Mutating a helical minibinder against an iron-molybdenum cofactor biosynthesis domain protein

The target is a dinitrogenase iron-molybdenum cofactor biosynthesis domain-containing protein from Actinomycetes, and the sequence used here may be a single domain of it.

Target sequence: MIAGDTPVLVHNCGEEEVRDAIQSAYPERNVRTGGDVRRPDGTQWTDHDVYDDDFVCEVACGGGKGKVAQMEERILPSAGGRRVAIYGPNLKGSVVKGIENLGVPVFRDMDDLITWVGPKP

The binder has 77 residues and starts as: GEEEREIEDAFLRVDLLIASIKRLREMGEKKAPWYKTLRKILRKNLKRLKRLVKKHGSPYKDKAKEYEKIVKDILSQ

At one end of the target's site, Trp45 lies on a strand near a charged loop carrying Arg39 and Asp41. In the middle, a helical stretch presents Glu72, Leu76 and Pro77, then turns through Gly80 and Gly81 into a strand with Arg83 and Val84. Asn101, Leu102 and Gly103 form another edge. The binder lays two helices across this surface.

Every effect on binding described here is a prediction, obtained by evaluating interface structures that are themselves computed rather than measured. Each round mutates the running best and is compared with it.

1. What does S20A/L38E do to the starting design? Ser20, on the binder's first helix, rests against the target's Gly80 and hydrogen-bonds to its backbone, while Leu38, on the second helix, meets the target's Leu76. Prediction: The double mutant ranks higher and becomes the running best. Ala20 stays against Gly80 without the hydrogen bond, and Glu38 only grazes the target's Leu76 and Ala79. Farther off, the binder's Asp9 gains a salt bridge to the target's Arg74, while some packing elsewhere is lost. Alanine may help by favoring the helix while remaining small, but the two mutations arrive together, so neither can take the credit alone.

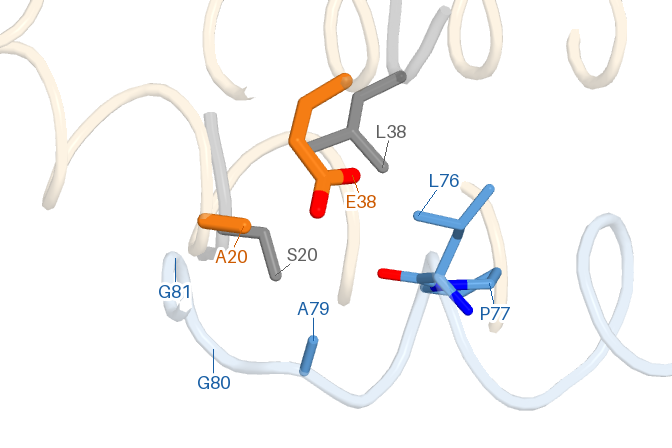
S20A/L38E near the target's Leu76, Ala79 and Gly80, with old side chains in gray, new ones in orange and target residues in blue. Here and below, any dashes link polar atoms that lie close in one sampled model; the text follows the consensus of the predictions, so the two can differ.

2. How does L17F fare, putting an aromatic ring where the binder's first helix touches the target's Pro77? Prediction: It ranks far lower, and Leu17 stays. Phe17 reaches the target's Leu76 as well as Pro77, but on the second helix Thr37 loses Leu76, and both Thr37 and Lys40 lose hydrogen bonds to the target's backbone. The ring may compete for space that the second helix uses, so that a local gain costs contacts elsewhere.

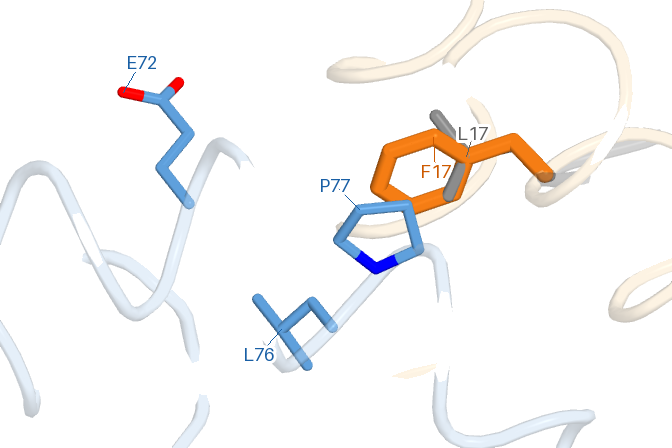
L17F beside the target's Glu72, Leu76 and Pro77.

3. What follows from T37L/K40T on the second helix? The binder's Thr37 touches the target's Leu76 and hydrogen-bonds to the backbone of Gly103, and its Lys40 hydrogen-bonds to the backbone of the target's Asn101. Prediction: The pair ranks lower and is dropped. Leu37 lies against Leu76 and Gly103, but its side chain cannot form a hydrogen bond, and the shorter Thr40 finds no lasting partner. Losing polar links to this edge is a plausible cause, though the share of each mutation is unknown.

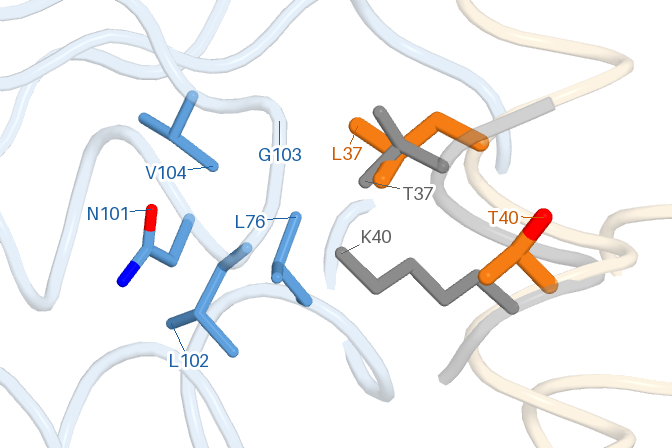
T37L/K40T with the target's Leu76, Asn101, Leu102 and Gly103.

4. What happens with A20L, which enlarges the first-helix side chain sitting against the target's Gly80? Prediction: This design ranks far lower than the running best, which keeps Ala20. Leu20 makes only glancing contact with the target's Leu76 and Gly81. The binder's Leu24 loses Gly81, and its Thr37 trades Leu76 and Gly103 for the target's Leu102. Glycine has no side chain and lets a helix approach closely, so leucine probably props the surfaces apart where alanine or serine fits.

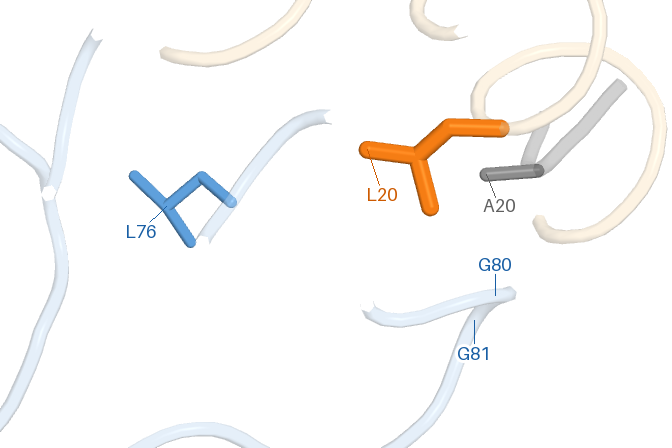
A20L next to the target's Leu76, Gly80 and Gly81.

5. Where does R23V land? Arg23, on the binder's first helix, donates a hydrogen bond to the backbone of the target's Gly80. Prediction: The mutant ranks far lower and is set aside. It cannot be placed reliably on the target, so there are no new contacts to interpret. Valine lacks arginine's reach and hydrogen-bonding groups, and its branching close to the backbone is less suited to a helix. Either could contribute.

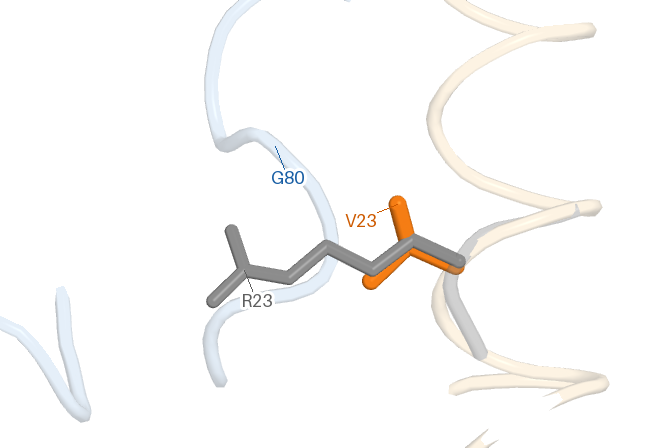
R23V laid onto the earlier design's pose, near the target's Gly80.

6. What is the effect of R13W on the first helix? The binder's Arg13 lies against the target's Trp45, Glu73 and Pro77 and hydrogen-bonds to the Glu73 backbone, while sitting close to the like-charged Arg74. Prediction: With tryptophan the design ranks far lower, so Arg13 remains. No dependable binding arrangement emerges. The likely reading is that arginine's flexible fit and backbone hydrogen bond are worth more than relief from charge repulsion.

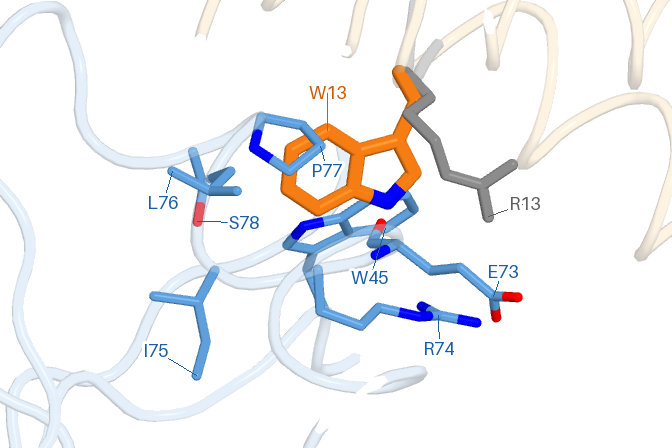
R13W overlaid on the earlier design's pose, with the target's Trp45, Glu73, Arg74 and Pro77.

7. How does L16W/W34E compare, adding a tryptophan to the first helix and removing one from the second? The binder's Leu16 contacts the target's Trp45 and Pro77, and its Trp34 leans on the target's Arg83. Prediction: It ranks about level, and the running best is unchanged. Trp16 keeps both partners and adds the target's Ser78, while Glu34 merely brushes Gly81, Arg82 and Arg83. The binder's Thr37 loses its hydrogen bond to Gly103. Both mutations may be tolerated, or a gain from one may cancel a loss from the other.

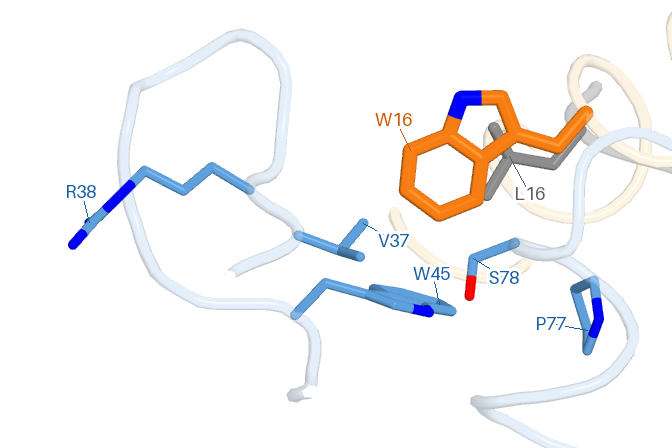
L16W among the target's Val37, Trp45, Pro77 and Ser78.

8. What comes of L12R/R23L, both on the first helix? The binder's Leu12 nestles against the target's Arg39, Pro40 and Trp45, and its Arg23 hydrogen-bonds to the Gly80 backbone. Prediction: The swap ranks far lower and is not kept. Its position on the target is too uncertain to read contacts from. Arg12 would put positive charge beside Arg39, and Leu23 cannot make the hydrogen bond. Since replacing Arg23 alone is already very costly in round 5, this result says little about position 12 by itself.

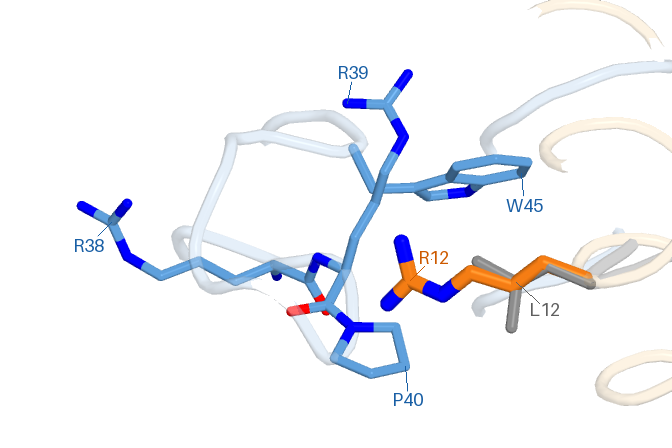
L12R laid onto the earlier design's pose, beside the target's Arg39, Pro40 and Trp45.

9. How does the design respond to L24I/I41F? Leu24, on the binder's first helix, touches the target's Gly81, and Ile41, on the second, sits against the target's Leu76 and Leu102. Prediction: It ranks far lower, and neither mutation carries forward. The binder shifts on the target, with Phe41 against Glu72 and Leu76 and Ile24 left without a consistent contact. The binder's Lys40 also loses its hydrogen bond to Asn101. Both mutations preserve hydrophobic character, so shape is the likelier problem, whether from the ring, the altered branching or both.

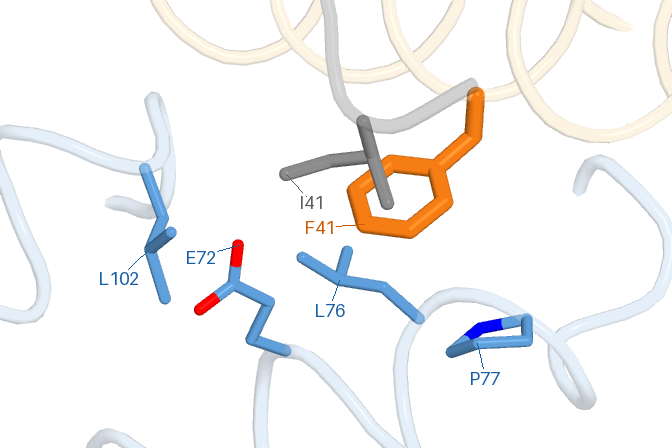
I41F with the target's Glu72, Leu76, Pro77 and Leu102.

10. What does E38A change, trimming a second-helix glutamate that only skims the target's Leu76 and Ala79? Prediction: Alanine ranks lower, so Glu38 stays. Ala38 has no persistent contact with the target, and the binder's Thr37 and Lys40 lose their hydrogen bonds to the target's backbone, although Leu16 picks up the target's Ser78. Glutamate may help to position the second helix, but its own faint contacts do not explain the result.

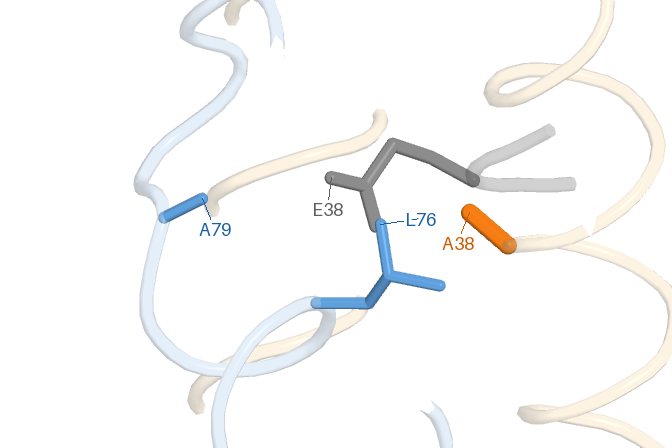
E38A near the target's Leu76 and Ala79.

11. What about W34Q, which puts a smaller, polar side chain where the second helix's Trp34 rests on the target's Arg83? Prediction: This mutant ranks higher and takes over as the running best. Gln34 hydrogen-bonds to the backbone of the target's Arg82 and Val84 and fits against Leu76 and Val84. Other contacts rearrange: the binder's Pro33 regains the target's Gly103, while Asp9 gives up its salt bridge to Arg74. Glutamine's amide can both donate and accept hydrogen bonds, which probably suits this exposed backbone. The glutamate in round 7 can only accept them, and it hardly engages the same stretch.

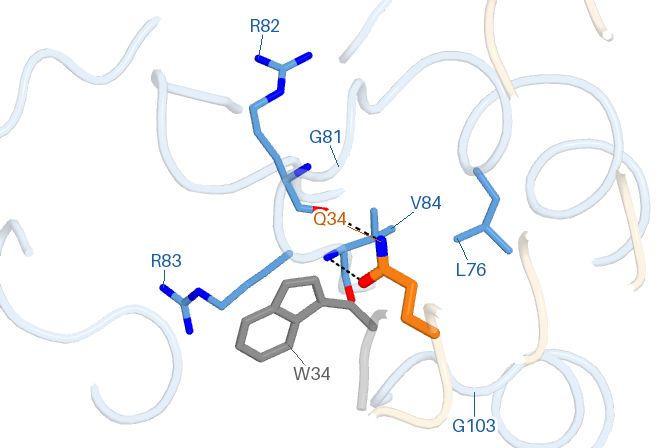
W34Q with the target's Leu76, Arg82, Arg83 and Val84.

12. How does L16F/I41Y fare, with a new aromatic ring on each helix? In the running best, Leu16 contacts the target's Trp45 and Ser78, and Ile41 contacts its Glu72 and Leu76. Prediction: The combination ranks far lower and is discarded. Phe16 adds the target's Val37 and Pro77, and Tyr41 hydrogen-bonds to the Leu102 backbone, but the binder's Gln34 loses Leu76 and its Pro33 loses Gly103. Position 41 is the stronger suspect, because a ring there also accompanies the large drop in round 9, whereas the Trp16 design holds level. No single mutation confirms this.

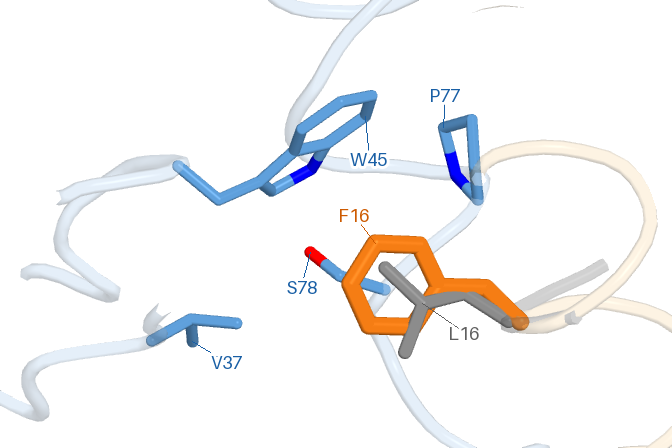
L16F among the target's Val37, Trp45, Pro77 and Ser78.

13. What happens when E38Q removes a charge from the second helix while keeping nearly the same shape? The binder's Glu38 now lies against the target's Leu76. Prediction: The neutral version ranks lower, and Glu38 is retained. Gln38 does gain a hydrogen bond to the Leu76 backbone, so the contacts do not account for the drop. With alanine also ranking lower, the negative charge may matter, perhaps through longer-range attraction to the target's arginines, though Glu38 shows no salt bridge to them.

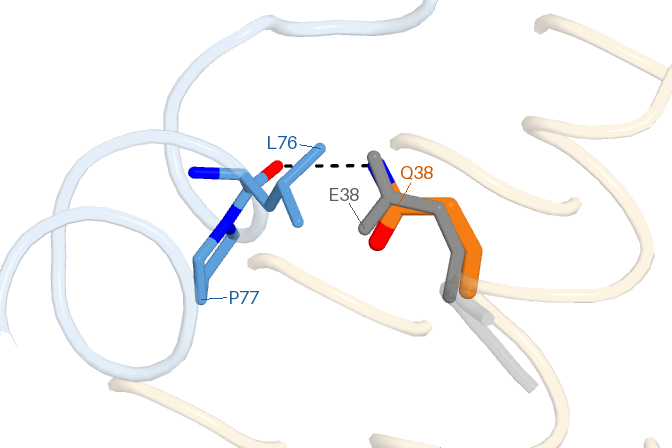
E38Q beside the target's Leu76 and Pro77.

14. Where does L17F rank now that the binder carries Gln34? Leu17, on the first helix, still touches the target's Pro77. Prediction: It ranks lower, a smaller setback than in round 2, and is not adopted. Phe17 again reaches the target's Leu76 in addition to Pro77, and this time the binder's Glu38 and Ile41 lose Leu76. In both backgrounds the ring gains that residue as the second helix loses contact with it, which supports the idea of crowding.

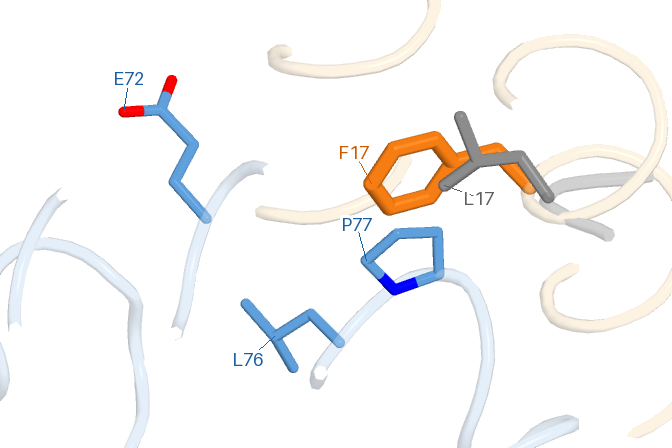
L17F with the target's Glu72, Leu76 and Pro77.

15. What does R13F do on the first helix? The binder's Arg13 runs along the target's Trp45 and Pro77, near Arg74, and hydrogen-bonds to the Glu73 backbone. Prediction: Phenylalanine ranks far lower, leaving the running best as it is. The ring contacts Trp45, Glu73 and Pro77 but cannot supply the hydrogen bond. Together with the tryptophan result, this suggests that aromatic packing does not substitute for arginine's polar tip.

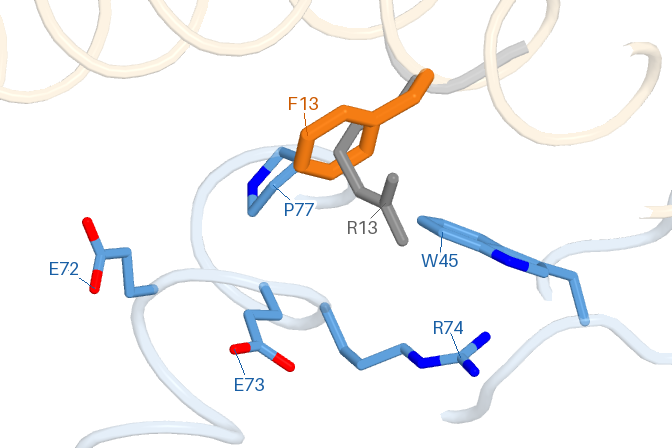
R13F near the target's Trp45, Glu73, Arg74 and Pro77.

16. How does L16Q turn out, placing an amide where the first helix's Leu16 meets the target's Trp45 and Ser78? Prediction: The design ranks far lower, and Leu16 is kept. The mutant has no trustworthy placement on the target. Leucine, tryptophan and phenylalanine at this position all maintain contact with Trp45, so the patch probably calls for a nonpolar partner, and burying an amide there would cost its hydrogen bonds to water.

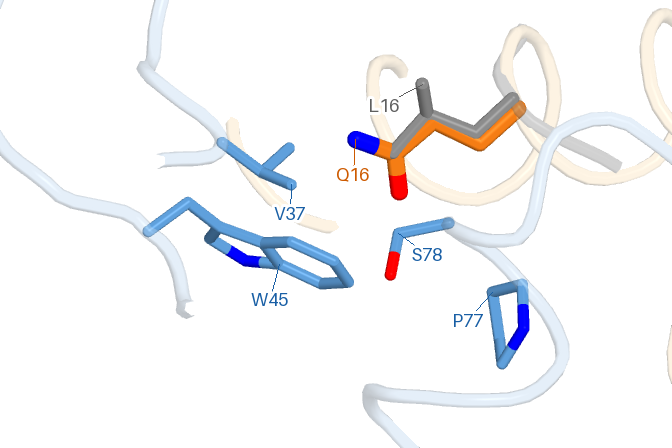
L16Q overlaid on the earlier design's pose, with the target's Val37, Trp45, Pro77 and Ser78.

The overall best is the design from round 11, carrying S20A/W34Q/L38E. It ranks far higher than the starting design, and its interface is predicted with confidence.

Final sequence: GEEEREIEDAFLRVDLLIAAIKRLREMGEKKAPQYKTERKILRKNLKRLKRLVKKHGSPYKDKAKEYEKIVKDILSQ

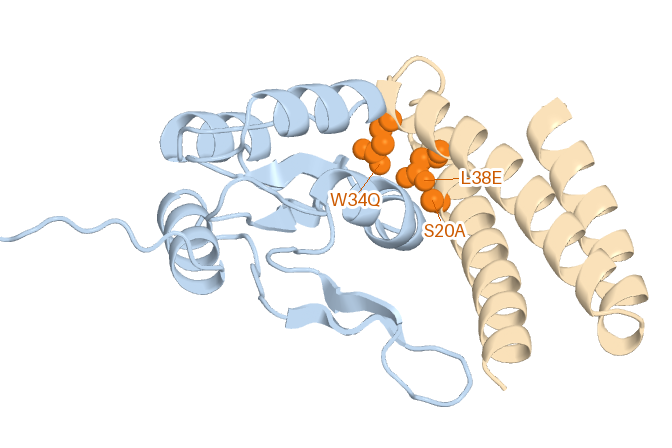
The whole final complex, with the target in pale blue, the binder in pale orange and the side chains changed by S20A/W34Q/L38E as orange spheres.

What does this target want from a binder? Along the first helix, the predictions favor nonpolar side chains over the target's Trp45 and Pro77, supplied by the binder's Leu12, Leu16 and Leu17. They favor arginine at binder positions 13 and 23, reaching the target's Glu73 backbone and glycine loop, and a small residue at position 20 against Gly80. Salt bridges from the binder's Arg5, Asp9 and Lys44 to the target's Asp41, Arg39 and Glu72, respectively, flank the modelled interface, though no round tests them.

On the second helix, the predictions favor glutamine at position 34 to pair with the backbone of the target's Arg82 and Val84, and glutamate at 38. Keeping Thr37, Lys40 and Ile41 is also favored, on the weaker evidence of paired mutations. The predictions argue against bulk at position 20, aromatic rings at 13, 17 and probably 41, glutamine at 16, and short nonpolar replacements for Arg23. Added contacts alone are a poor guide here, since a larger side chain often gains them while other binder residues lose theirs.